# Editing a nanobody against an acyl carrier protein

The target is an acyl carrier protein from Acidobacteriota.

Target sequence: MLSMDQFKNIVADQLGIDPKRIQPDSHMMNDLGADSLAMVNIIAEVESQLDVEFDDLDFDEVQTVSDAYQKMIEEIS

Starting nanobody: EVQLVESGGGLVQTGDSLRLSCAASGSVSNIEVDAWFRQAPGKQRELVARVSSSGDAGYADFAKVRFTISRDTAKQTVYLQMSSLRPEDTAVYYCAVVVRNRFYWGQGTQVTVSS

A model of the two together, with the target as the first chain:
Amino acid sequence: MLSMDQFKNIVADQLGIDPKRIQPDSHMMNDLGADSLAMVNIIAEVESQLDVEFDDLDFDEVQTVSDAYQKMIEEIS
Amino acid sequence: EVQLVESGGGLVQTGDSLRLSCAASGSVSNIEVDAWFRQAPGKQRELVARVSSSGDAGYADFAKVRFTISRDTAKQTVYLQMSSLRPEDTAVYYCAVVVRNRFYWGQGTQVTVSS
């Protein structure tokens, strides 16, 4: 199971930022600087920590941290 | 739609070199990131290397010295050059791409390194 706190820590580690900067309504790209390269790193770390293997993933509607978290949760279950 | 086909895997001996290729086809204009992952038997899939469209490359710690990722944009092909191969490098190697906010996986190519 992936918690919001675990997801925030993964995002913070991959971006090199303080996890306290990350709020559910923070914009992944605009607020936190998460580009496509960062998204690959985040996906890889979520797979590693959760021991899961994602299928093809669509981030077109993902804007905020909450959006990204929900996408991960949906793909894990 | 994007299709990824890996090739270049096989059985090699410890110390050998091997180059993997991943050919991308379909709606592949503007690939943002190319990446290689691997999955050893009974292990979780792990990132090996990735490279952005601007040429920024990054590697997992185990790969930094021995592996190089590169792109041929004219051929829409990404390569993983592997050298000094060891039995622990035995895995299925998957390529992946990000294009238009979508992450796609290849089907994988087997690399087996015998002692």
């Amino acid at each position: 199971m992936l918690s919001m706190d675990q997801f925030k820590n993964i995002v913070a580690d991959q971006l090199g930022i303080d996890p306290k900067r990350i709020q559910p309504d923070s914009h992944m790209m605009n607020d936190l600087g998460a580009d496509s390269l960062a998204m690959v790193n985040i996906i890889a770390e979520v797979e590693s920590q959760l021991d899961v293997e994602f299928d093809d993933l669509d981030f077109d509607e993902v804007q905020t941290v909450s959006d990204a978290y929900q996408k991960m949760i949906e793909e894990i279950s | 739609e994007v299709q990824l086909v890996e090739s270049g895997g096989g059985l090699v001996q410890t110390g050998d070199s091997l180059r993997l290729s991943c050919a991308a086809s379909g709606s592949v204009s503007n690939i943002e990131v190319d990446a290689w992952f691997r999955q050893a038997p009974g292990k979780q899939r792990e990132l090996v290397a990735r490279v952005s469209s601007s040429g920024d490359a990054g590697y997992a710690d185990f790969a930094k010295v021995r592996f190089t990722i590169s792109r041929d944009t004219a051929k829409q092909t990404v390569y993983l050059q592997m050298s000094s191969l060891r039995p622990e490098d035995t895995a299925v190697y998957y390529c992946a791409v990000v294009v238009r906010n979508r992450f796609y996986w290849g089907q994988g190519t087997q690399v087996t390194v015998s002692s």

All structures and outcomes here are computed, so each verdict rests on a prediction rather than an experiment.

Round 1. E32Y, in the binder's CDR1 loop (numbered sequentially along the chain), greatly reduces predicted binding. E32 hydrogen-bonds to target S36 and rests against it, whereas the tyrosine variant cannot be placed on the target with confidence. A carboxylate is a good acceptor for a serine hydroxyl, and a bulky ring probably cannot reproduce that geometry. The starting sequence remains the working design.

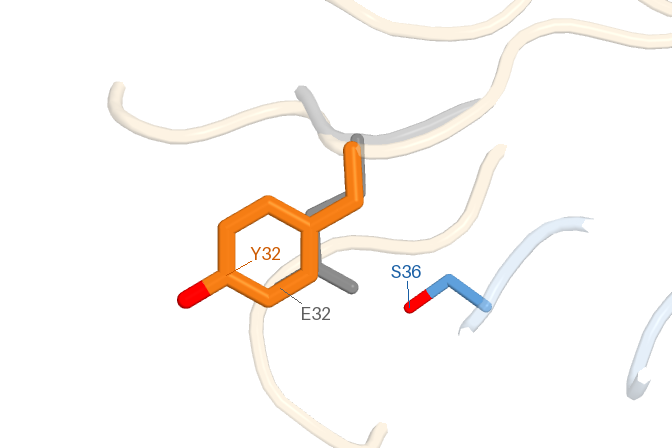
E32Y beside target S36, with the old side chain in gray, the new one in orange and the target in blue. These views use one predicted model apiece and draw its polar contacts as dashes; the text goes by what most predictions agree on, which may be fewer bonds.

Round 2. V33L, next along CDR1, has a strongly negative predicted effect. V33 nestles against S36, L37 and V40 on a target helix, and with leucine no reliable complex emerges. Both side chains are hydrophobic, so the likely problem is leucine's longer reach. V33 stays.

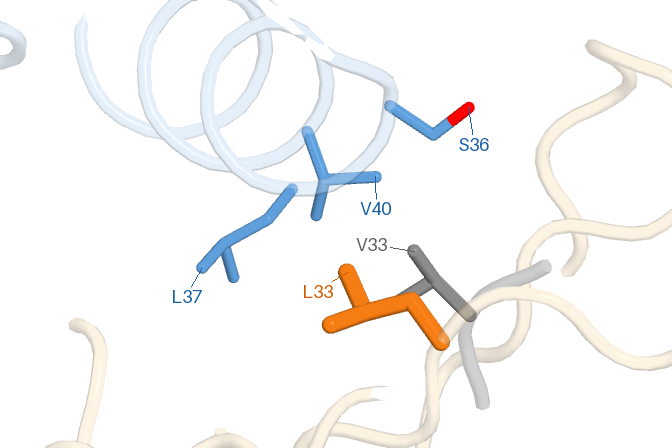
V33L with target S36, L37 and V40.

Round 3. R50G, in CDR2, leaves predicted binding essentially unchanged. Arginine lies against target L37 and hydrogen-bonds to target N41, while glycine only grazes L37. That hydrogen bond may be worth little, or new packing of binder V98 and F103 against target F59 may offset its loss. The working design keeps R50.

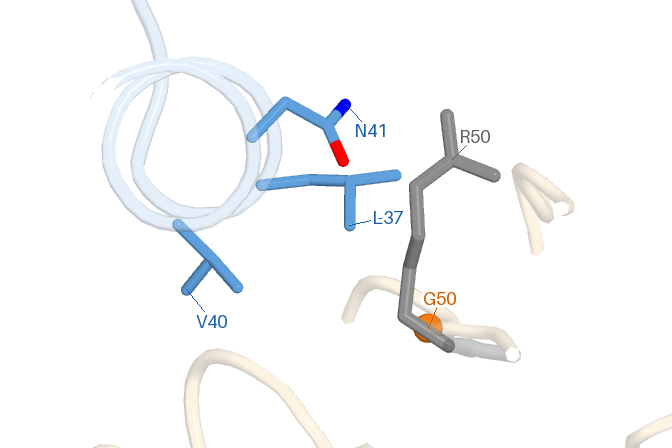
R50G with target L37, V40 and N41.

Round 4. R102I, in CDR3, is neutral by the score. Both side chains lean on target D58, which suggests that in this design a nonpolar group can supply the contact about as well as a charged one. The edit is not kept.

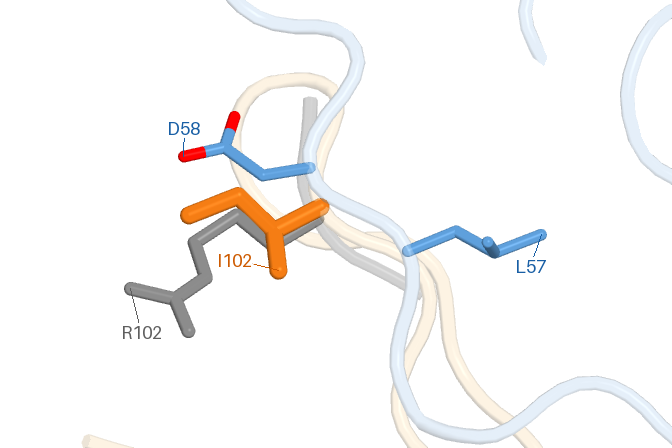
R102I with target L57 and D58.

Round 5. With V33P, predicted binding is sharply reduced. Valine's fit against target S36, L37 and V40 again gives way to an uncertain binding mode. Proline restricts the backbone and removes its amide hydrogen, so it may distort CDR1. Together with round 2, this suggests that the site depends on valine's particular shape, and V33 is retained.

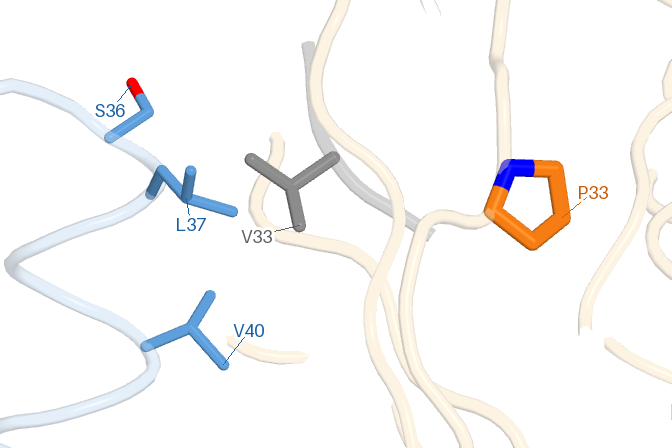
V33P laid onto the earlier design's pose, with target S36, L37 and V40.

Round 6. Y104W, in CDR3, makes no appreciable difference to predicted binding. Tyrosine sits against target D56, whereas tryptophan finds no lasting partner. Binder R102 gains a salt bridge to target D56, while binder F37 loses contact with target V40 and A44. Such gains and losses may roughly cancel, and Y104 stays.

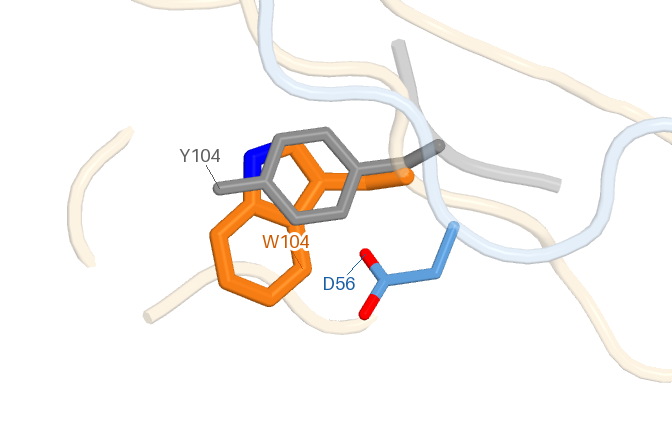
Y104W with target D56.

Round 7. N101R, also in CDR3, improves predicted binding. Asparagine already makes a backbone-to-backbone hydrogen bond with target F59 and contacts both F59 and D60. Arginine preserves all of this and adds side-chain hydrogen bonds to the backbone of target F59 and V62. Its length and multiple donors probably let it reach carbonyl oxygens in this acidic loop that asparagine cannot. N101R enters the working design.

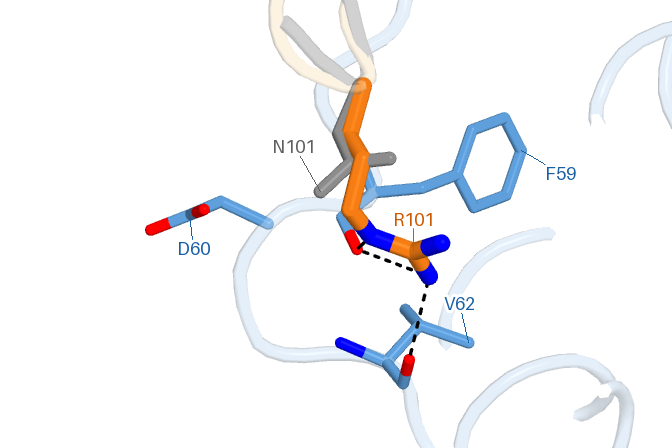
N101R with target F59, D60 and V62.

Round 8. S52F, in CDR2, is far inferior by the score. The small serine fits against target L37, but phenylalanine leaves the binder without a dependable placement. Although an aromatic ring would suit leucine chemically, there may be no room for one here. S52 is retained.

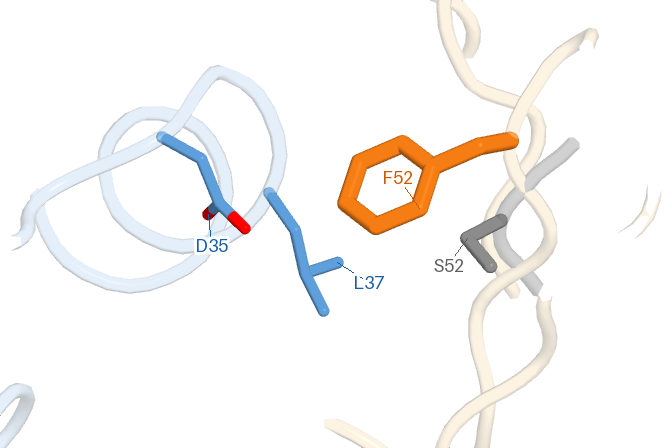
S52F with target D35 and L37.

Round 9. R101K has a negative predicted effect. Lysine keeps the main-chain hydrogen bond to target F59 and the packing against F59 and D60, but loses the side-chain bonds to the backbone of target F59 and V62. Since the charge is the same, arginine's advantage seems to lie in its broad guanidinium group, which can donate in several directions at once. R101 stays.

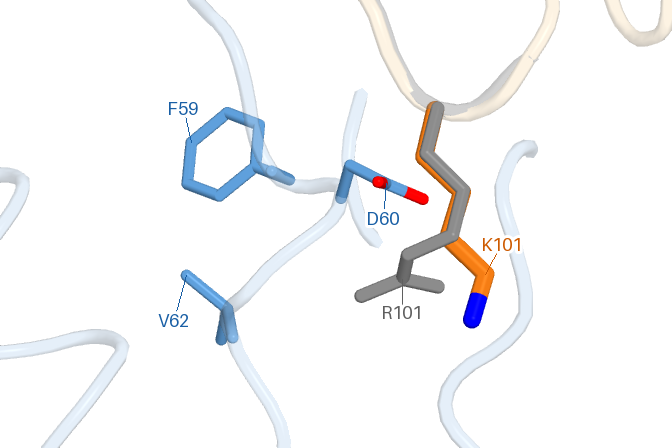
R101K with target F59, D60 and V62.

Round 10. R101G reduces predicted binding. Of this residue's contacts, only the main-chain hydrogen bond to target F59 survives, and binder F37 also comes away from target V40 and A44. Backbone pairing alone appears insufficient to replace what arginine offers, so the working design is unchanged.

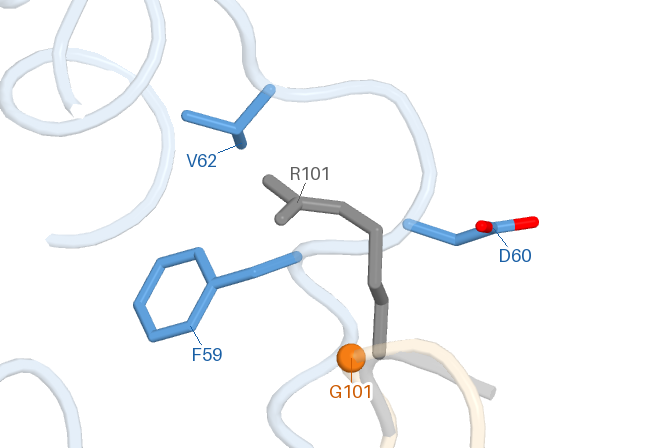
R101G with target F59, D60 and V62.

Round 11. F103L, in CDR3, is superior by the score. Phenylalanine touches M39, V40 and I43 on the target helix. Leucine touches only I43, while keeping the backbone hydrogen bond to target L57. Nearby, binder V98 now meets target F59, and binder R101 gains a main-chain bond with target D60. The smaller hydrophobic side chain may let CDR3 settle more closely against the target loop. F103L joins N101R in the working design.

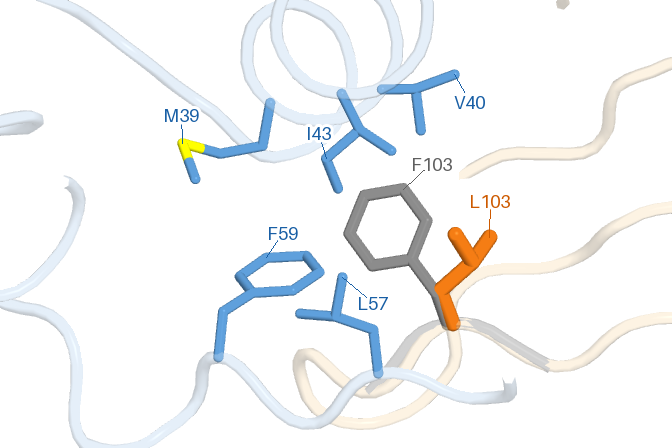
F103L with target M39, V40, I43, L57 and F59.

Round 12. The predicted effect of R50W is positive. Tryptophan gives up the hydrogen bond to target N41 but stays against target L37, whose nonpolar side chain plausibly prefers an indole to a charged neighbor. Packing also shifts elsewhere: binder L47 reaches target L37, and binder L103 and W105 reach target V40, while binder E32, V33 and F37 each lose some contact with the helix. R50W is carried forward.

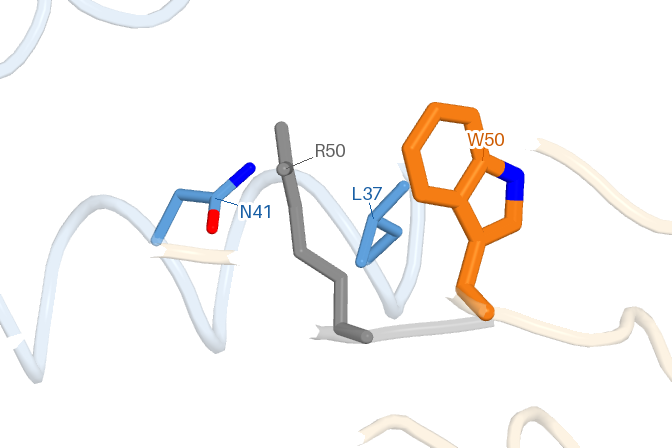
R50W with target L37 and N41.

Round 13. R102Q lowers predicted binding. In the current working design, R102 both rests on target D58 and forms a salt bridge with it, and glutamine keeps only the packing. Losing the charge pair is the likely cost. That bridge is absent from the working design of round 4, which could explain why isoleucine is tolerated there. R102 stays.

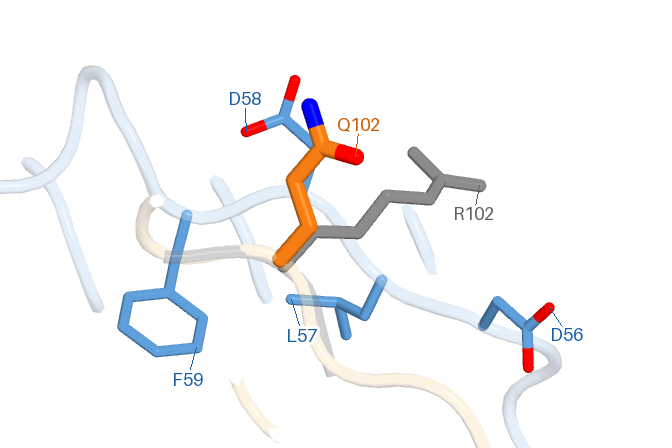
R102Q with target D56, L57, D58 and F59.

Round 14. V98Y, in CDR3, has a large negative predicted effect. Valine contacts target F59, whereas tyrosine lies against target S36, M39 and V40. Meanwhile, the backbone bonds from binder R101 to target D60 and from binder L103 to target L57 disappear. The ring may wedge CDR3 away from the target loop, costing more than its new contacts return. The edit is dropped.

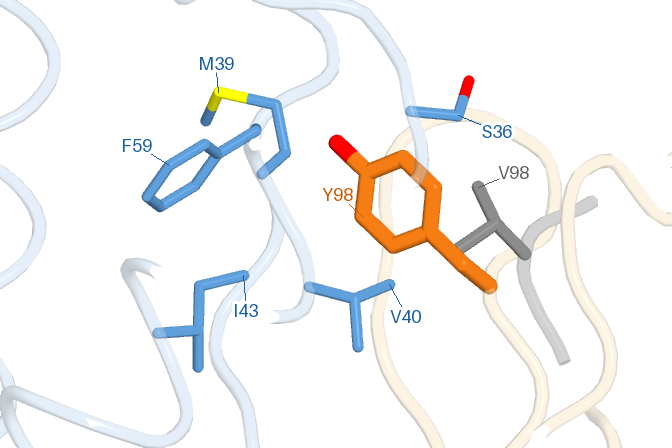
V98Y with target S36, M39, V40, I43 and F59.

Round 15. L103F, which restores the starting residue, is inferior by the score. Both side chains contact target V40 and I43, and the backbone bond to target L57 persists. Some helix packing returns elsewhere, but binder V98 loses target F59 and binder R101 loses its main-chain bond to target D60. These are the contacts gained in round 11, supporting the idea that leucine helps its neighbors fit. L103 stays.

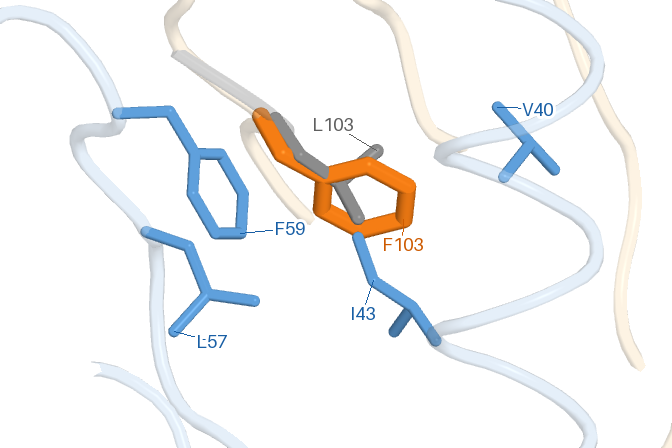
L103F with target V40, I43, L57 and F59.

Round 16. With L103E, predicted binding is greatly reduced. Glutamate keeps the backbone bond to target L57 and lies against target I43 and L57, where leucine contacts V40 and I43. So modest a change in contacts hardly explains the drop. More likely, burying a carboxylate among nonpolar groups, close to an acidic loop, is costly. The working design keeps leucine.

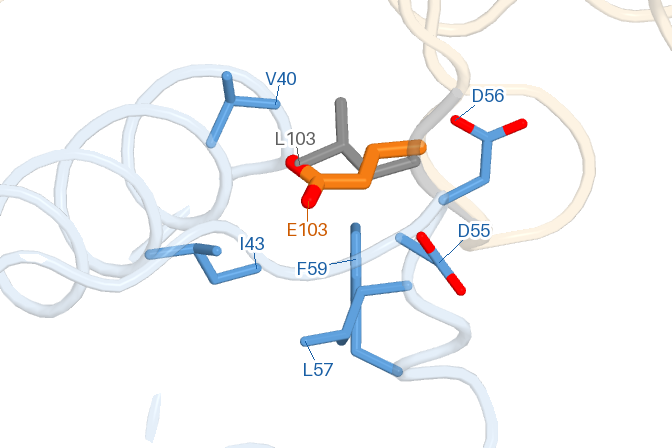
L103E with target V40, I43, D55, D56, L57 and F59.

Round 17. V98L is far inferior by the score. Valine sits against target F59, while the leucine variant yields no trustworthy arrangement of the two proteins. As with tyrosine, the side chain may simply be too large for this space. V98 is retained.

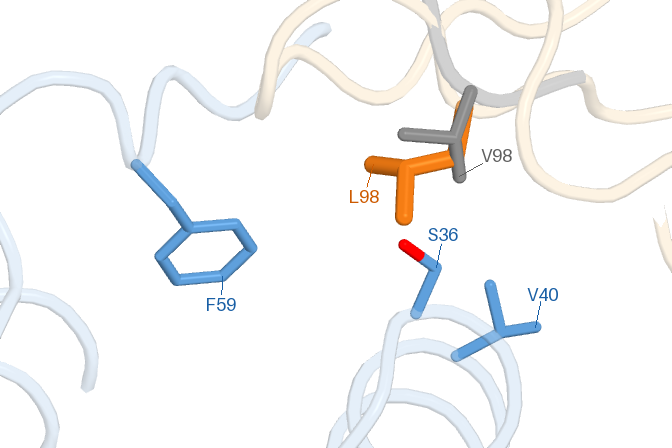
V98L with target S36, V40 and F59.

Round 18. W50L leaves predicted binding about the same. Tryptophan contacts only target L37, whereas leucine also touches target V40 and N41, and the surrounding packing shifts of round 12 reverse. With glycine matching arginine and leucine matching tryptophan, the useful feature seems to be a sizable hydrophobic side chain, aromatic or not. W50 stays.

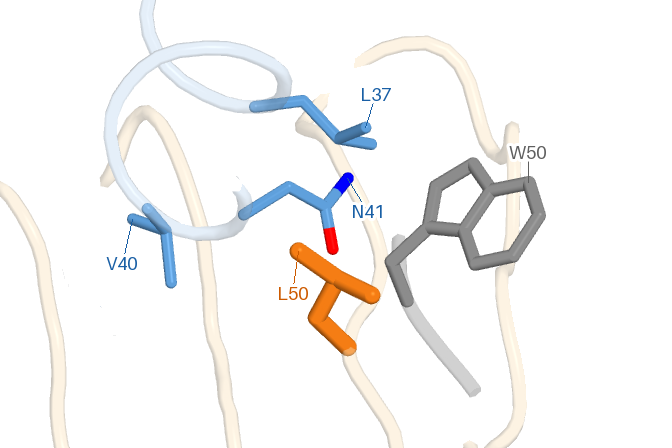
W50L with target L37, V40 and N41.

The best design overall carries R50W, N101R and F103L. Its predicted binding is greatly improved over the start, and its interface is modelled with confidence.

Final nanobody: EVQLVESGGGLVQTGDSLRLSCAASGSVSNIEVDAWFRQAPGKQRELVAWVSSSGDAGYADFAKVRFTISRDTAKQTVYLQMSSLRPEDTAVYYCAVVVRRRLYWGQGTQVTVSS

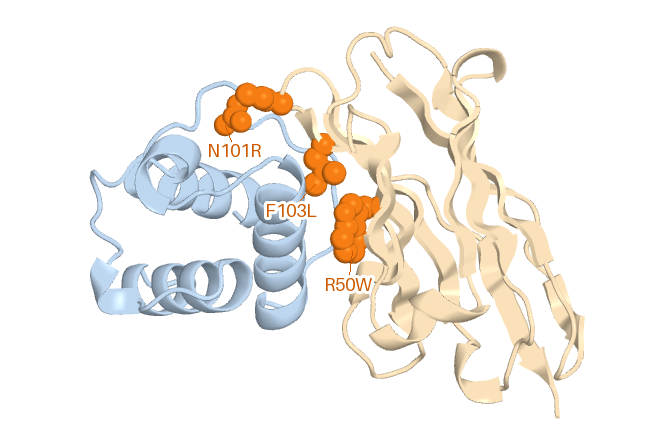
The whole final complex, with the target in pale blue, the binder in pale orange and the side chains changed by R50W, N101R and F103L as orange spheres.

The predictions favor a binder whose CDR3 pairs backbone to backbone with the target's acidic loop while nonpolar side chains cover the neighboring helix. Along the loop, they favor arginine at binder position 101, to reach the backbone of target F59 and V62, and arginine at 102 where it can pair with target D58. Against the helix, they favor leucine at binder position 103, beside target V40 and I43, and tryptophan or leucine at 50, beside target L37.

They also favor keeping binder E32 as a hydrogen-bond partner for target S36, and keeping binder V33, S52 and V98 compact. The changes to avoid in the binder are extra bulk at those compact sites, proline at 33, tyrosine at 32 and a negative charge at 103. Extra packing appears to be a poor trade whenever it loosens the backbone pairing between CDR3 and the target loop.